# Side-chain swaps in an antibody Fv against a NifB/NifX family protein

The surface covered by the antibody consisted of several β-strands and their flanking loops, with the edge of a helix to one side. It mixed hydrophobic patches with exposed charged and polar side chains. The target was a NifB/NifX family molybdenum-iron cluster-binding protein from Erysipelotrichaceae, possibly a single domain of it. All structures and outcomes here were computed, and no affinity was measured.

Target sequence: MRVAVPFENGRIFQHFGKTAAFLIADIEDHEAKHEQLRSTNGSGHGALSALLSEWGVDTVICGGIGQGAVNALSERGIKVVRGVDMDARMALSAFAKGALQDDPDASCHHHEHEGAHDCGSHSCTK

Starting Fv: VH: QVQLQQSGSEMARPGASVKLPCKASGDIFTLYNIHWVKQRHGHGPEWIGNIDLGVNYINYAEKFKNKVTLTVDRSSRTVYMHLSRLTSEDSAVYYCTRAVNDEGMDYWGQGTSLTVSS VL: DILMTQTPLSLPVSLGDQASISCRSSQNLSRKGMEDLLEWYLQRPGQSPKLLIYKASNRASGVPDRFSGSGSGTDFTLKISRVEAEDLGIYYCFQSSFLHPTFGGGTKLEIK

This is the structural model for those sequences.
Amino acid sequence: MRVAVPFENGRIFQHFGKTAAFLIADIEDHEAKHEQLRSTNGSGHGALSALLSEWGVDTVICGGIGQGAVNALSERGIKVVRGVDMDARMALSAFAKGALQDDPDASCHHHEHEGAHDCGSHSCTK
Amino acid sequence: QVQLQQSGSEMARPGASVKLPCKASGDIFTLYNIHWVKQRHGHGPEWIGNIDLGVNYINYAEKFKNKVTLTVDRSSRTVYMHLSRLTSEDSAVYYCTRAVNDEGMDYWGQGTSLTVSS
Amino acid sequence: DILMTQTPLSLPVSLGDQASISCRSSQNLSRKGMEDLLEWYLQRPGQSPKLLIYKASNRASGVPDRFSGSGSGTDFTLKISRVEAEDLGIYYCFQSSFLHPTFGGGTKLEIK
């Protein structure tokens, strides 16, 4: 399994669509291995899902992410773990051990809570 | 044109500390991944660490993490390598280099020759 | 850390010869869909290293086409089709595929 994390300043970068680099690791035997930092080379917001698919990424761990990006990732078979705001390498370790929980409400951050037609009837807890 | 300006020679005594500058000019500095490389006379190069300015991340080789600290002054476009508790084994040429977009260290400073002697 | 082993340690040549230098990594640098961040550098006497090849096979700007890189995974090769006097020096491979990059030990290209 290959996991990617938007990366800046050692932490999960909170604006998925503006990600300049991803920290990428392979999950083997409940450990994050073969960590790599890869540049998006200035790829635009809509191109990130294609780039991650090309890299063979199976899962993205992120903070805030727009519903359009979630849909684009899902169409490419890439799973999303949302609402994570922590050290990026610690997040990879936590995910490898099965200790990381998805927060579907975090997909609303780009739209603000009051504009929630795309987010359905749920509330954004963050 | 891209240039990395380093001091030519530095002298220090054992036990002292030194601060080696690497001043960048040319392209957009905020995209640089600045690496530091040690080369002792008659030996191959060793990677010390890097500061990736685009993602604000500093990484050190295990061998150097208790010897070296990297800092940046973005306003002067200067990266500094701080070496502490100097010994004669720290006598070497220290290069700073630049990479962008995972495309290798395409620009190298001329190197700073550090001599540590009693 | 990933160990990068170069062979031969010294490669005596005549000008105009083809030269071939090998670099082997202790771990596979390849991952499906991701490039091997394997680089080659030349250090001429008294100079800083100069980038020749990046991503295993891409020539850096201004590098003559007599230089070519190949390989993937654990085994990489630098070839010089016709050695010129300016090509003499020590060649280093370098991997940056992982967070802690490492240099190879070097190969000295020298006149017989």
């Amino acid at each position: 399994m290959r996991v990617a994390v938007p990366f800046e300043n050692g932490r999960i970068f909170q604006h998925f669509g503006k990600t300049a680099a991803f920290l990428i690791a392979d999950i083997e035997d409940h450990e994050a291995k073969h960590e790599q930092l890869r540049s998006t080379n200035g790829s635009g917001h809509g191109a990130l899902s294609a780039l991650l698919s090309e890299w063979g990424v199976d899962t993205v761990i992120c903070g805030g992410i727009g519903q359009g990006a979630v849909n684009a990732l899902s169409e490419r078979g890439i799973k999303v773990v949302r609402g994570v705001d922590m050290d990026a390498r610690m997040a990879l370790s936590a995910f490898a051990k099965g200790a990381l929980q998805d927060d579907p409400d975090a997909s609303c951050h780009h739209h603000e809570h009051e504009g929630a037609h795309d987010c359905g009837s749920h509330s954004c807890t963050k | 044109q891209v240039q990395l300006q380093q001091s030519g020679s530095e002298m220090a005594r054992p036990g002292a500390s030194v601060k080696l500058p690497c001043k960048a000019s040319g392209d957009i500095f905020t995209l640089y991944n600045i690496h530091w490389v040690k080369q002792r006379h008659g030996h191959g190069p060793e990677w010390i660490g890097n500061i990736d300015l685009g993602v604000n991340y500093i990484n050190y080789a295990e061998k150097f993490k208790n010897k070296v600290t990297l800092t940046v002054d973005r306003s002067s476009r200067t990266v500094y390598m701080h070496l502490s508790r100097l010994t004669s084994e720290d006598s070497a040429v220290y290069y700073c280099t630049r990479a962008v977009n995972d495309e290798g260290m395409d620009y190298w400073g001329q190197g700073t020759s550090l001599t540590v002697s009693s | 850390d990933i160990l990068m082993t170069q062979t031969p340690l010294s490669l005596p040549v005549s000008l105009g010869d083809q030269a071939s230098i090998s670099c082997r990594s202790s771990q596979n640098l390849s991952r499906k869909g991701m490039e091997d961040l394997l680089e080659w550098y030349l250090q001429r006497p008294g100079q800083s290293p100069k980038l020749l090849i990046y991503k295993a096979s891409n020539r850096a700007s201004g590098v003559p086409d007599r230089f070519s890189g190949s390989g993937s995974g654990t085994d990489f090769t630098l070839k010089i089709s016709r050695v010129e006097a300016e090509d003499l020096g020590i060649y280093y491979c370098f991997q940056s595929s992982f967070l802690h990059p490492t240099f190879g030990g070097g190969t000295k290209l020298e006149i017989k």

Residues are numbered sequentially along each chain, without an antibody numbering scheme. In the starting model, heavy-chain CDR-H2 lay against target F7 to G10, and CDR-H3 reached target S39 and N41. Light-chain CDR-L1 covered target R2, I24, D26, H34, R38 and W55, while CDR-L3 lay along target L23 and H34 to Q36. Each step was made on, and compared with, the best design so far, called the template.

## Step 1: heavy-chain N to Q at position 56

Swapping heavy-chain N to Q at position 56 was predicted to make the Fv bind far worse. In CDR-H2, N56 had rested against target N9 and hydrogen-bonded to it, whereas the variant could not be placed reliably. Q keeps the amide but adds a methylene, so the extra length may have fitted poorly beside this target loop. The template was unchanged.

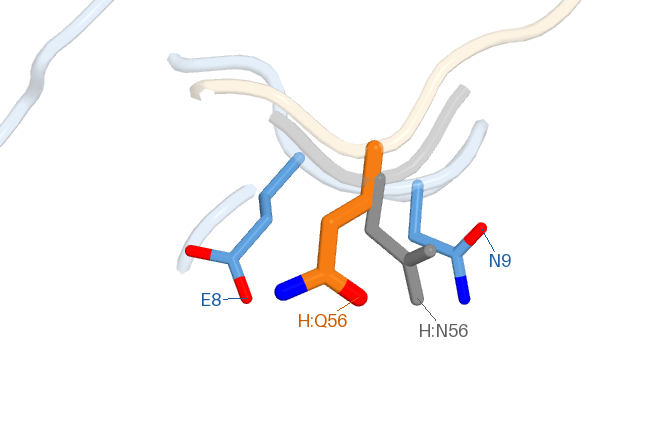
Heavy-chain N to Q at position 56 near target E8 and N9, with the old side chain in gray, the new one in orange and target residues in blue. Dashes in these pictures mark polar contacts in a single prediction; the text goes by what most predictions agree on, which may be fewer bonds.

## Step 2: light-chain F to Y at position 98 and L to M at position 99

Light-chain F to Y at position 98, with L to M at position 99, left predicted binding about the same. In CDR-L3, Y98 kept the contact of F98 with target H34 but lost Q36, while M99 stayed on target E35 and traded L23 for Q36. Elsewhere, heavy-chain Y57 gained a hydrogen bond to target R89, and light-chain R31 lost one to target H34. These changes may have offset one another, and neither swap was kept.

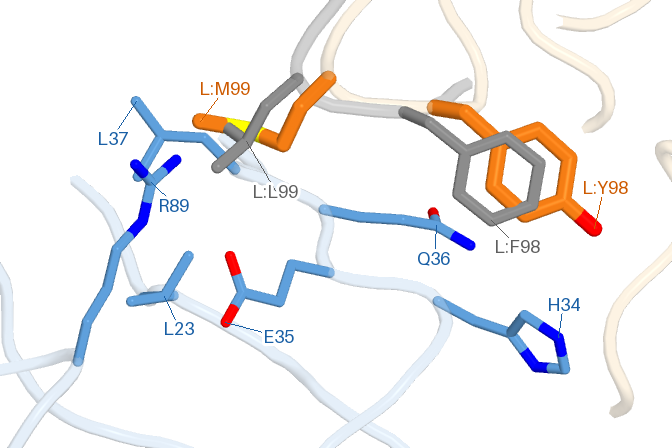
Light-chain F to Y at position 98 and L to M at position 99, with target L23, H34, E35, Q36, L37 and R89.

## Step 3: light-chain M to L at position 34

With light-chain M to L at position 34, the modelled interface improved. Both side chains reached from CDR-L1 to target R2, I24, R38 and W55, so the contacts alone did not explain the gain. Branched, less flexible L may have better suited a patch formed by I24, W55 and the aliphatic stems of the arginines. This design became the template.

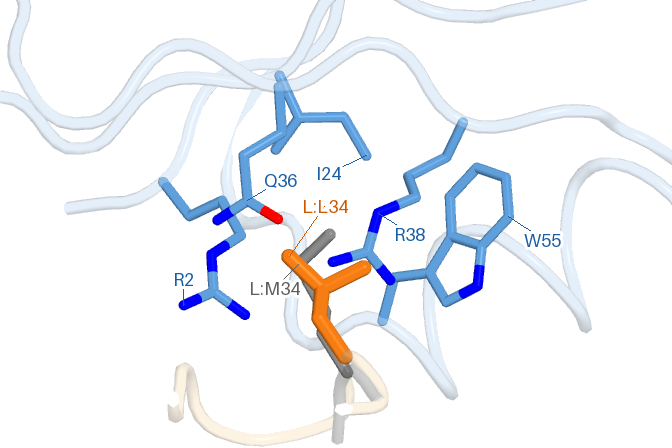
Light-chain M to L at position 34, with target R2, I24, Q36, R38 and W55.

## Step 4: heavy-chain N to S at position 56 and light-chain L to E at position 99

The variant combining heavy-chain N to S at position 56 and light-chain L to E at position 99 was expected to be a weaker binder. N56 had bonded to target N9, and L99 had lain against target E35, but the new contacts were uncertain. S may have been too short to meet N9, or E99 may have been repelled by E35. The two effects could not be separated, and both swaps were dropped.

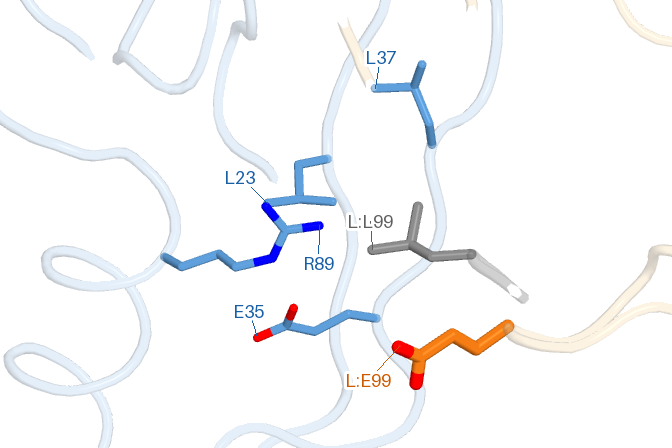
Light-chain L to E at position 99, with target L23, E35, L37 and R89.

## Step 5: heavy-chain V to D at position 55

Heavy-chain V to D at position 55 was computed to be strongly unfavorable. V55 had leaned on target F7 and formed a main-chain hydrogen bond with N9, while the variant had no dependable binding geometry. A carboxylate would plausibly be costly to bury against an aromatic ring, particularly near acidic target E8. The template retained V55.

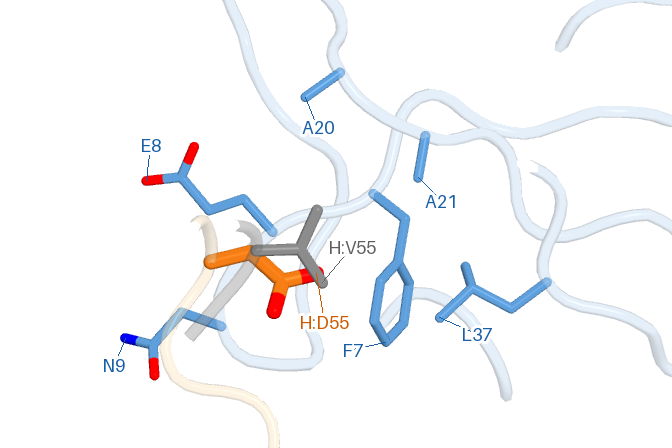
Heavy-chain V to D at position 55, overlaid on the template's pose, with target F7, E8, N9, A20, A21 and L37.

## Step 6: heavy-chain Y to W at position 57 and light-chain G to R at position 33

Together, heavy-chain Y to W at position 57 and light-chain G to R at position 33 made little difference to predicted binding. W57 kept target F7 and added L37. Where G33 had only grazed target E54 and W55, R33 lay against W55 and G56 and hydrogen-bonded to the backbone of S53. Heavy-chain N56, however, lost its hydrogen bond to target N9. The added contacts brought no net benefit, and the template stood.

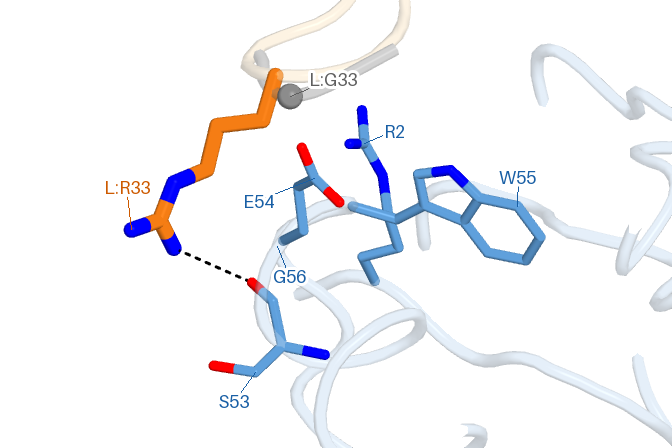
Light-chain G to R at position 33, with target R2, S53, E54, W55 and G56.

## Step 7: heavy-chain V to N at position 55 and light-chain L to S at position 99

The modelled interface deteriorated sharply with heavy-chain V to N at position 55 and light-chain L to S at position 99. These swaps put polar groups where hydrophobic ones had met target F7 and E35, respectively, and no convincing complex emerged. As in step 5, position 55 may have needed a nonpolar side chain, although S99 could also have contributed. Neither was carried forward.

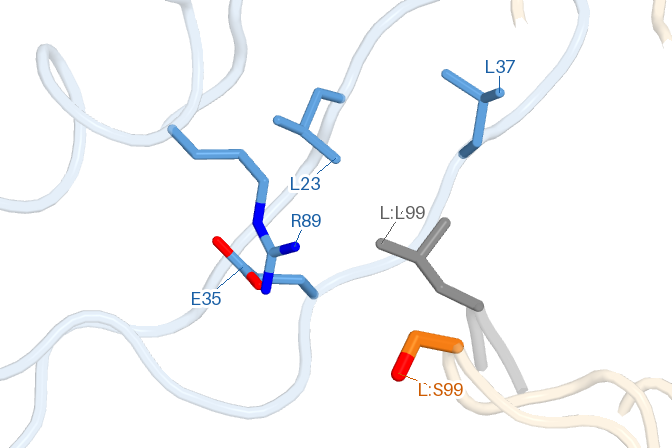
Light-chain L to S at position 99, overlaid on the template's pose, with target L23, E35, L37 and R89.

## Step 8: heavy-chain V to I at position 55 and N to D at position 101

An Fv carrying heavy-chain V to I at position 55 and N to D at position 101 was predicted to bind better. I55 preserved the F7 contact and the main-chain bond to N9, and also reached target E8 and A21. In CDR-H3, N101 had touched target N41, and D101 additionally met S39 and hydrogen-bonded to it. Heavy-chain Y57 also gained contact with target L37. Fuller nonpolar packing and a carboxylate accepting a hydrogen bond were both plausible causes, but neither was isolated. Both swaps entered the template.

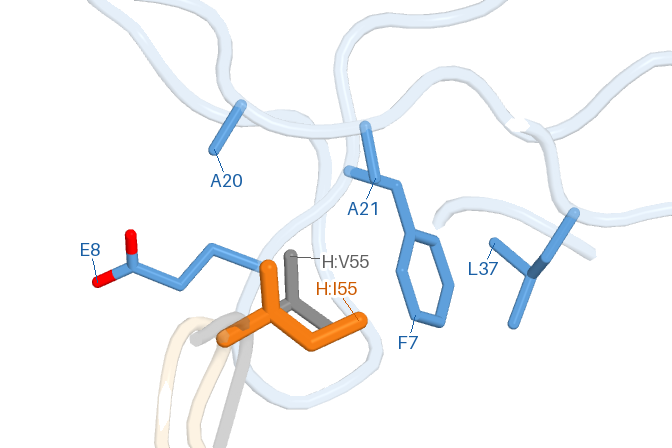
Heavy-chain V to I at position 55, with target F7, E8, A20, A21 and L37.

## Step 9: heavy-chain D to I at position 101 and light-chain F to P at position 98

Pairing heavy-chain D to I at position 101 with light-chain F to P at position 98 was expected to hurt greatly. The variant's placement was unresolved. I could not reproduce the side-chain hydrogen bond from D101 to target S39. Proline removed the aromatic ring that had covered target H34 and Q36, and may have distorted CDR-L3. Either loss could have been responsible, and the template was retained.

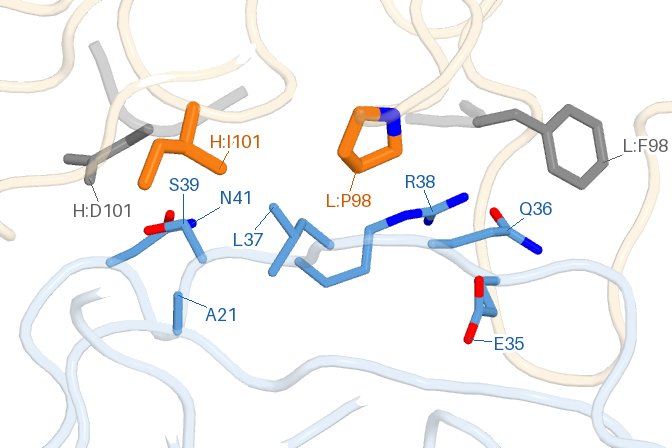
Heavy-chain D to I at position 101 and light-chain F to P at position 98, overlaid on the template's pose, with target A21, E35 to S39 and N41.

## Step 10: heavy-chain D to W at position 52

Heavy-chain D to W at position 52 was computed to be favorable. D52, in CDR-H2, had made no consistent contact, whereas W52 spread across target A21, L37 and S39. Light-chain L99 also gained contact with target Q36. The large indole probably covered a mostly nonpolar patch that the short acid had left unused. W52 was carried forward.

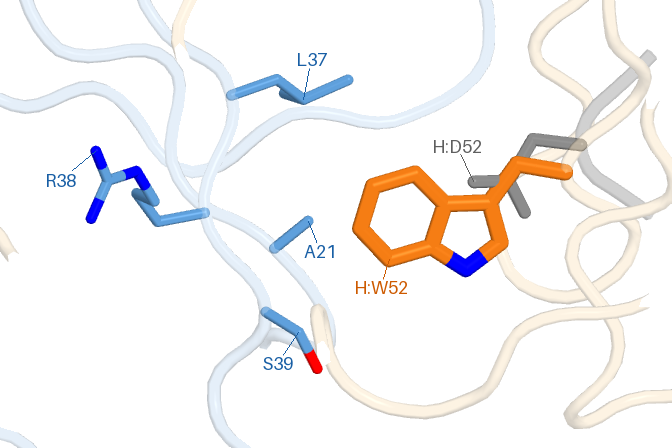
Heavy-chain D to W at position 52, with target A21, L37, R38 and S39.

## Step 11: heavy-chain D to E at position 102 and light-chain S to T at position 97

Heavy-chain D to E at position 102 and light-chain S to T at position 97 were jointly expected to help. Like D102, E102 lay against target R38 and S39 and hydrogen-bonded to the S39 backbone. Light-chain position 97 only brushed target Q36 and R38 in either form. The unchanged contacts did not account for the gain, though a longer acid may have bonded with less strain. The template took both swaps.

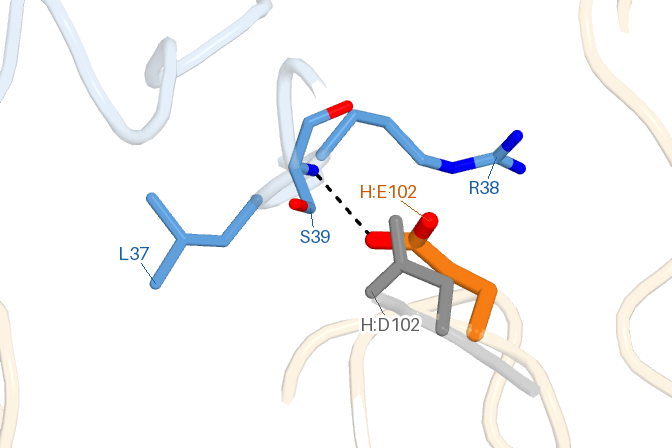
Heavy-chain D to E at position 102, with target L37, R38 and S39.

## Step 12: light-chain L to E at position 37

After light-chain L to E at position 37, the Fv was expected to be a much weaker binder. L37, in CDR-L1, had rested against target R38, and the variant yielded no trustworthy pose. Although an acid might seem a natural partner for arginine, this position probably supplied nonpolar packing, and light-chain E35 and heavy-chain E102 already placed negative charge near R38. The swap was discarded.

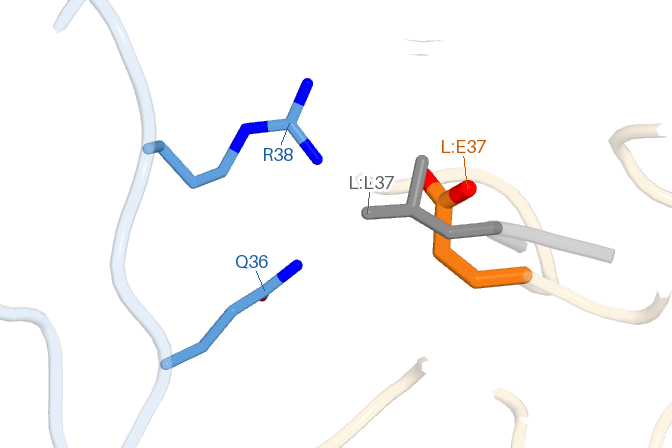
Light-chain L to E at position 37, with target Q36 and R38.

## Step 13: light-chain E to L at position 35

The modelled interface deteriorated on swapping light-chain E to L at position 35. E35 had held target R38 through a salt bridge and a backbone hydrogen bond, whereas L35 scarcely reached it. Heavy-chain E102 also lost its packing against target S39. Removing the charge partner of R38 was the likely cause, and E35 stayed in the template.

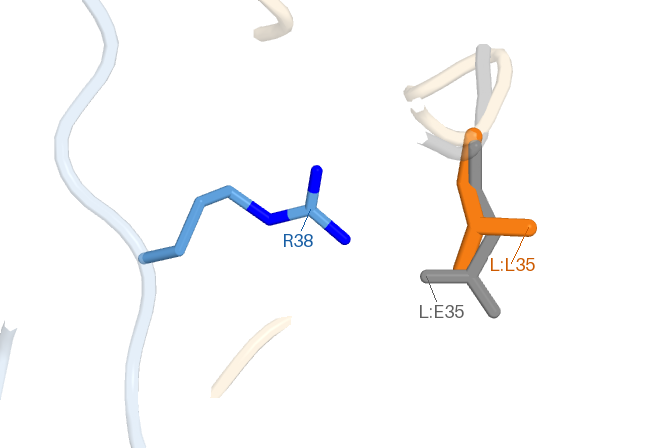
Light-chain E to L at position 35, with target R38.

## Step 14: light-chain F to L at position 98

The design with light-chain F to L at position 98 was predicted to bind worse. L98 still touched target H34 and Q36, but light-chain L34 lost contact with target I24. A flat ring may have covered this surface better and helped to seat CDR-L1 nearby. The template kept F98.

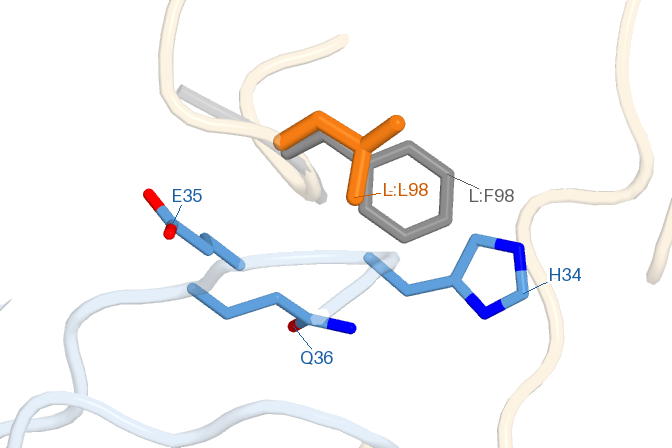
Light-chain F to L at position 98, with target H34, E35 and Q36.

## The resulting design

The best design was the template from step 11, which had a confidently modelled interface and was predicted to bind far better than the starting Fv. It carried heavy-chain W52, I55, D101 and E102, and light-chain L34 and T97.

Final Fv: VH: QVQLQQSGSEMARPGASVKLPCKASGDIFTLYNIHWVKQRHGHGPEWIGNIWLGINYINYAEKFKNKVTLTVDRSSRTVYMHLSRLTSEDSAVYYCTRAVDEEGMDYWGQGTSLTVSS VL: DILMTQTPLSLPVSLGDQASISCRSSQNLSRKGLEDLLEWYLQRPGQSPKLLIYKASNRASGVPDRFSGSGSGTDFTLKISRVEAEDLGIYYCFQSTFLHPTFGGGTKLEIK

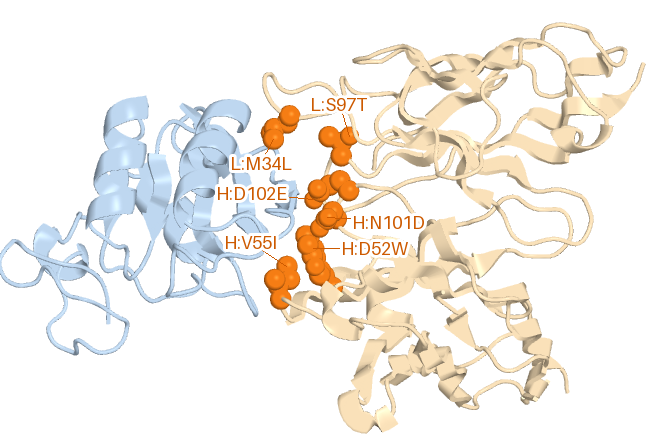
The whole final complex, with the target in pale blue, the Fv in pale orange and side chains that differ from the start as orange spheres.

## What the predictions favored on this target

The predictions favored hydrophobic cover over target F7, A21 and L37, supplied by a large aromatic at heavy-chain position 52, a branched aliphatic at 55 and Y57. They also favored L at light-chain position 34, against target I24 and W55, and an aromatic at light-chain 98, over target H34 and Q36.

Around target R38 and S39, the placement of charge appeared decisive. The preferred arrangement had an acid at light-chain position 35 for the salt bridge and a nonpolar side chain at light-chain 37 for packing. Heavy-chain D101 and E102 hydrogen-bonded to S39, although each arrived alongside another swap.

The predictions argued against an acid at heavy-chain 55 or light-chain 37, against lengthening heavy-chain N56 to Q, and against L at light-chain 35 or 98. Polar residues at light-chain 99, proline at light-chain 98, and heavy-chain N55, S56 and I101 appeared only in unfavorable pairs, so the evidence against each was less certain.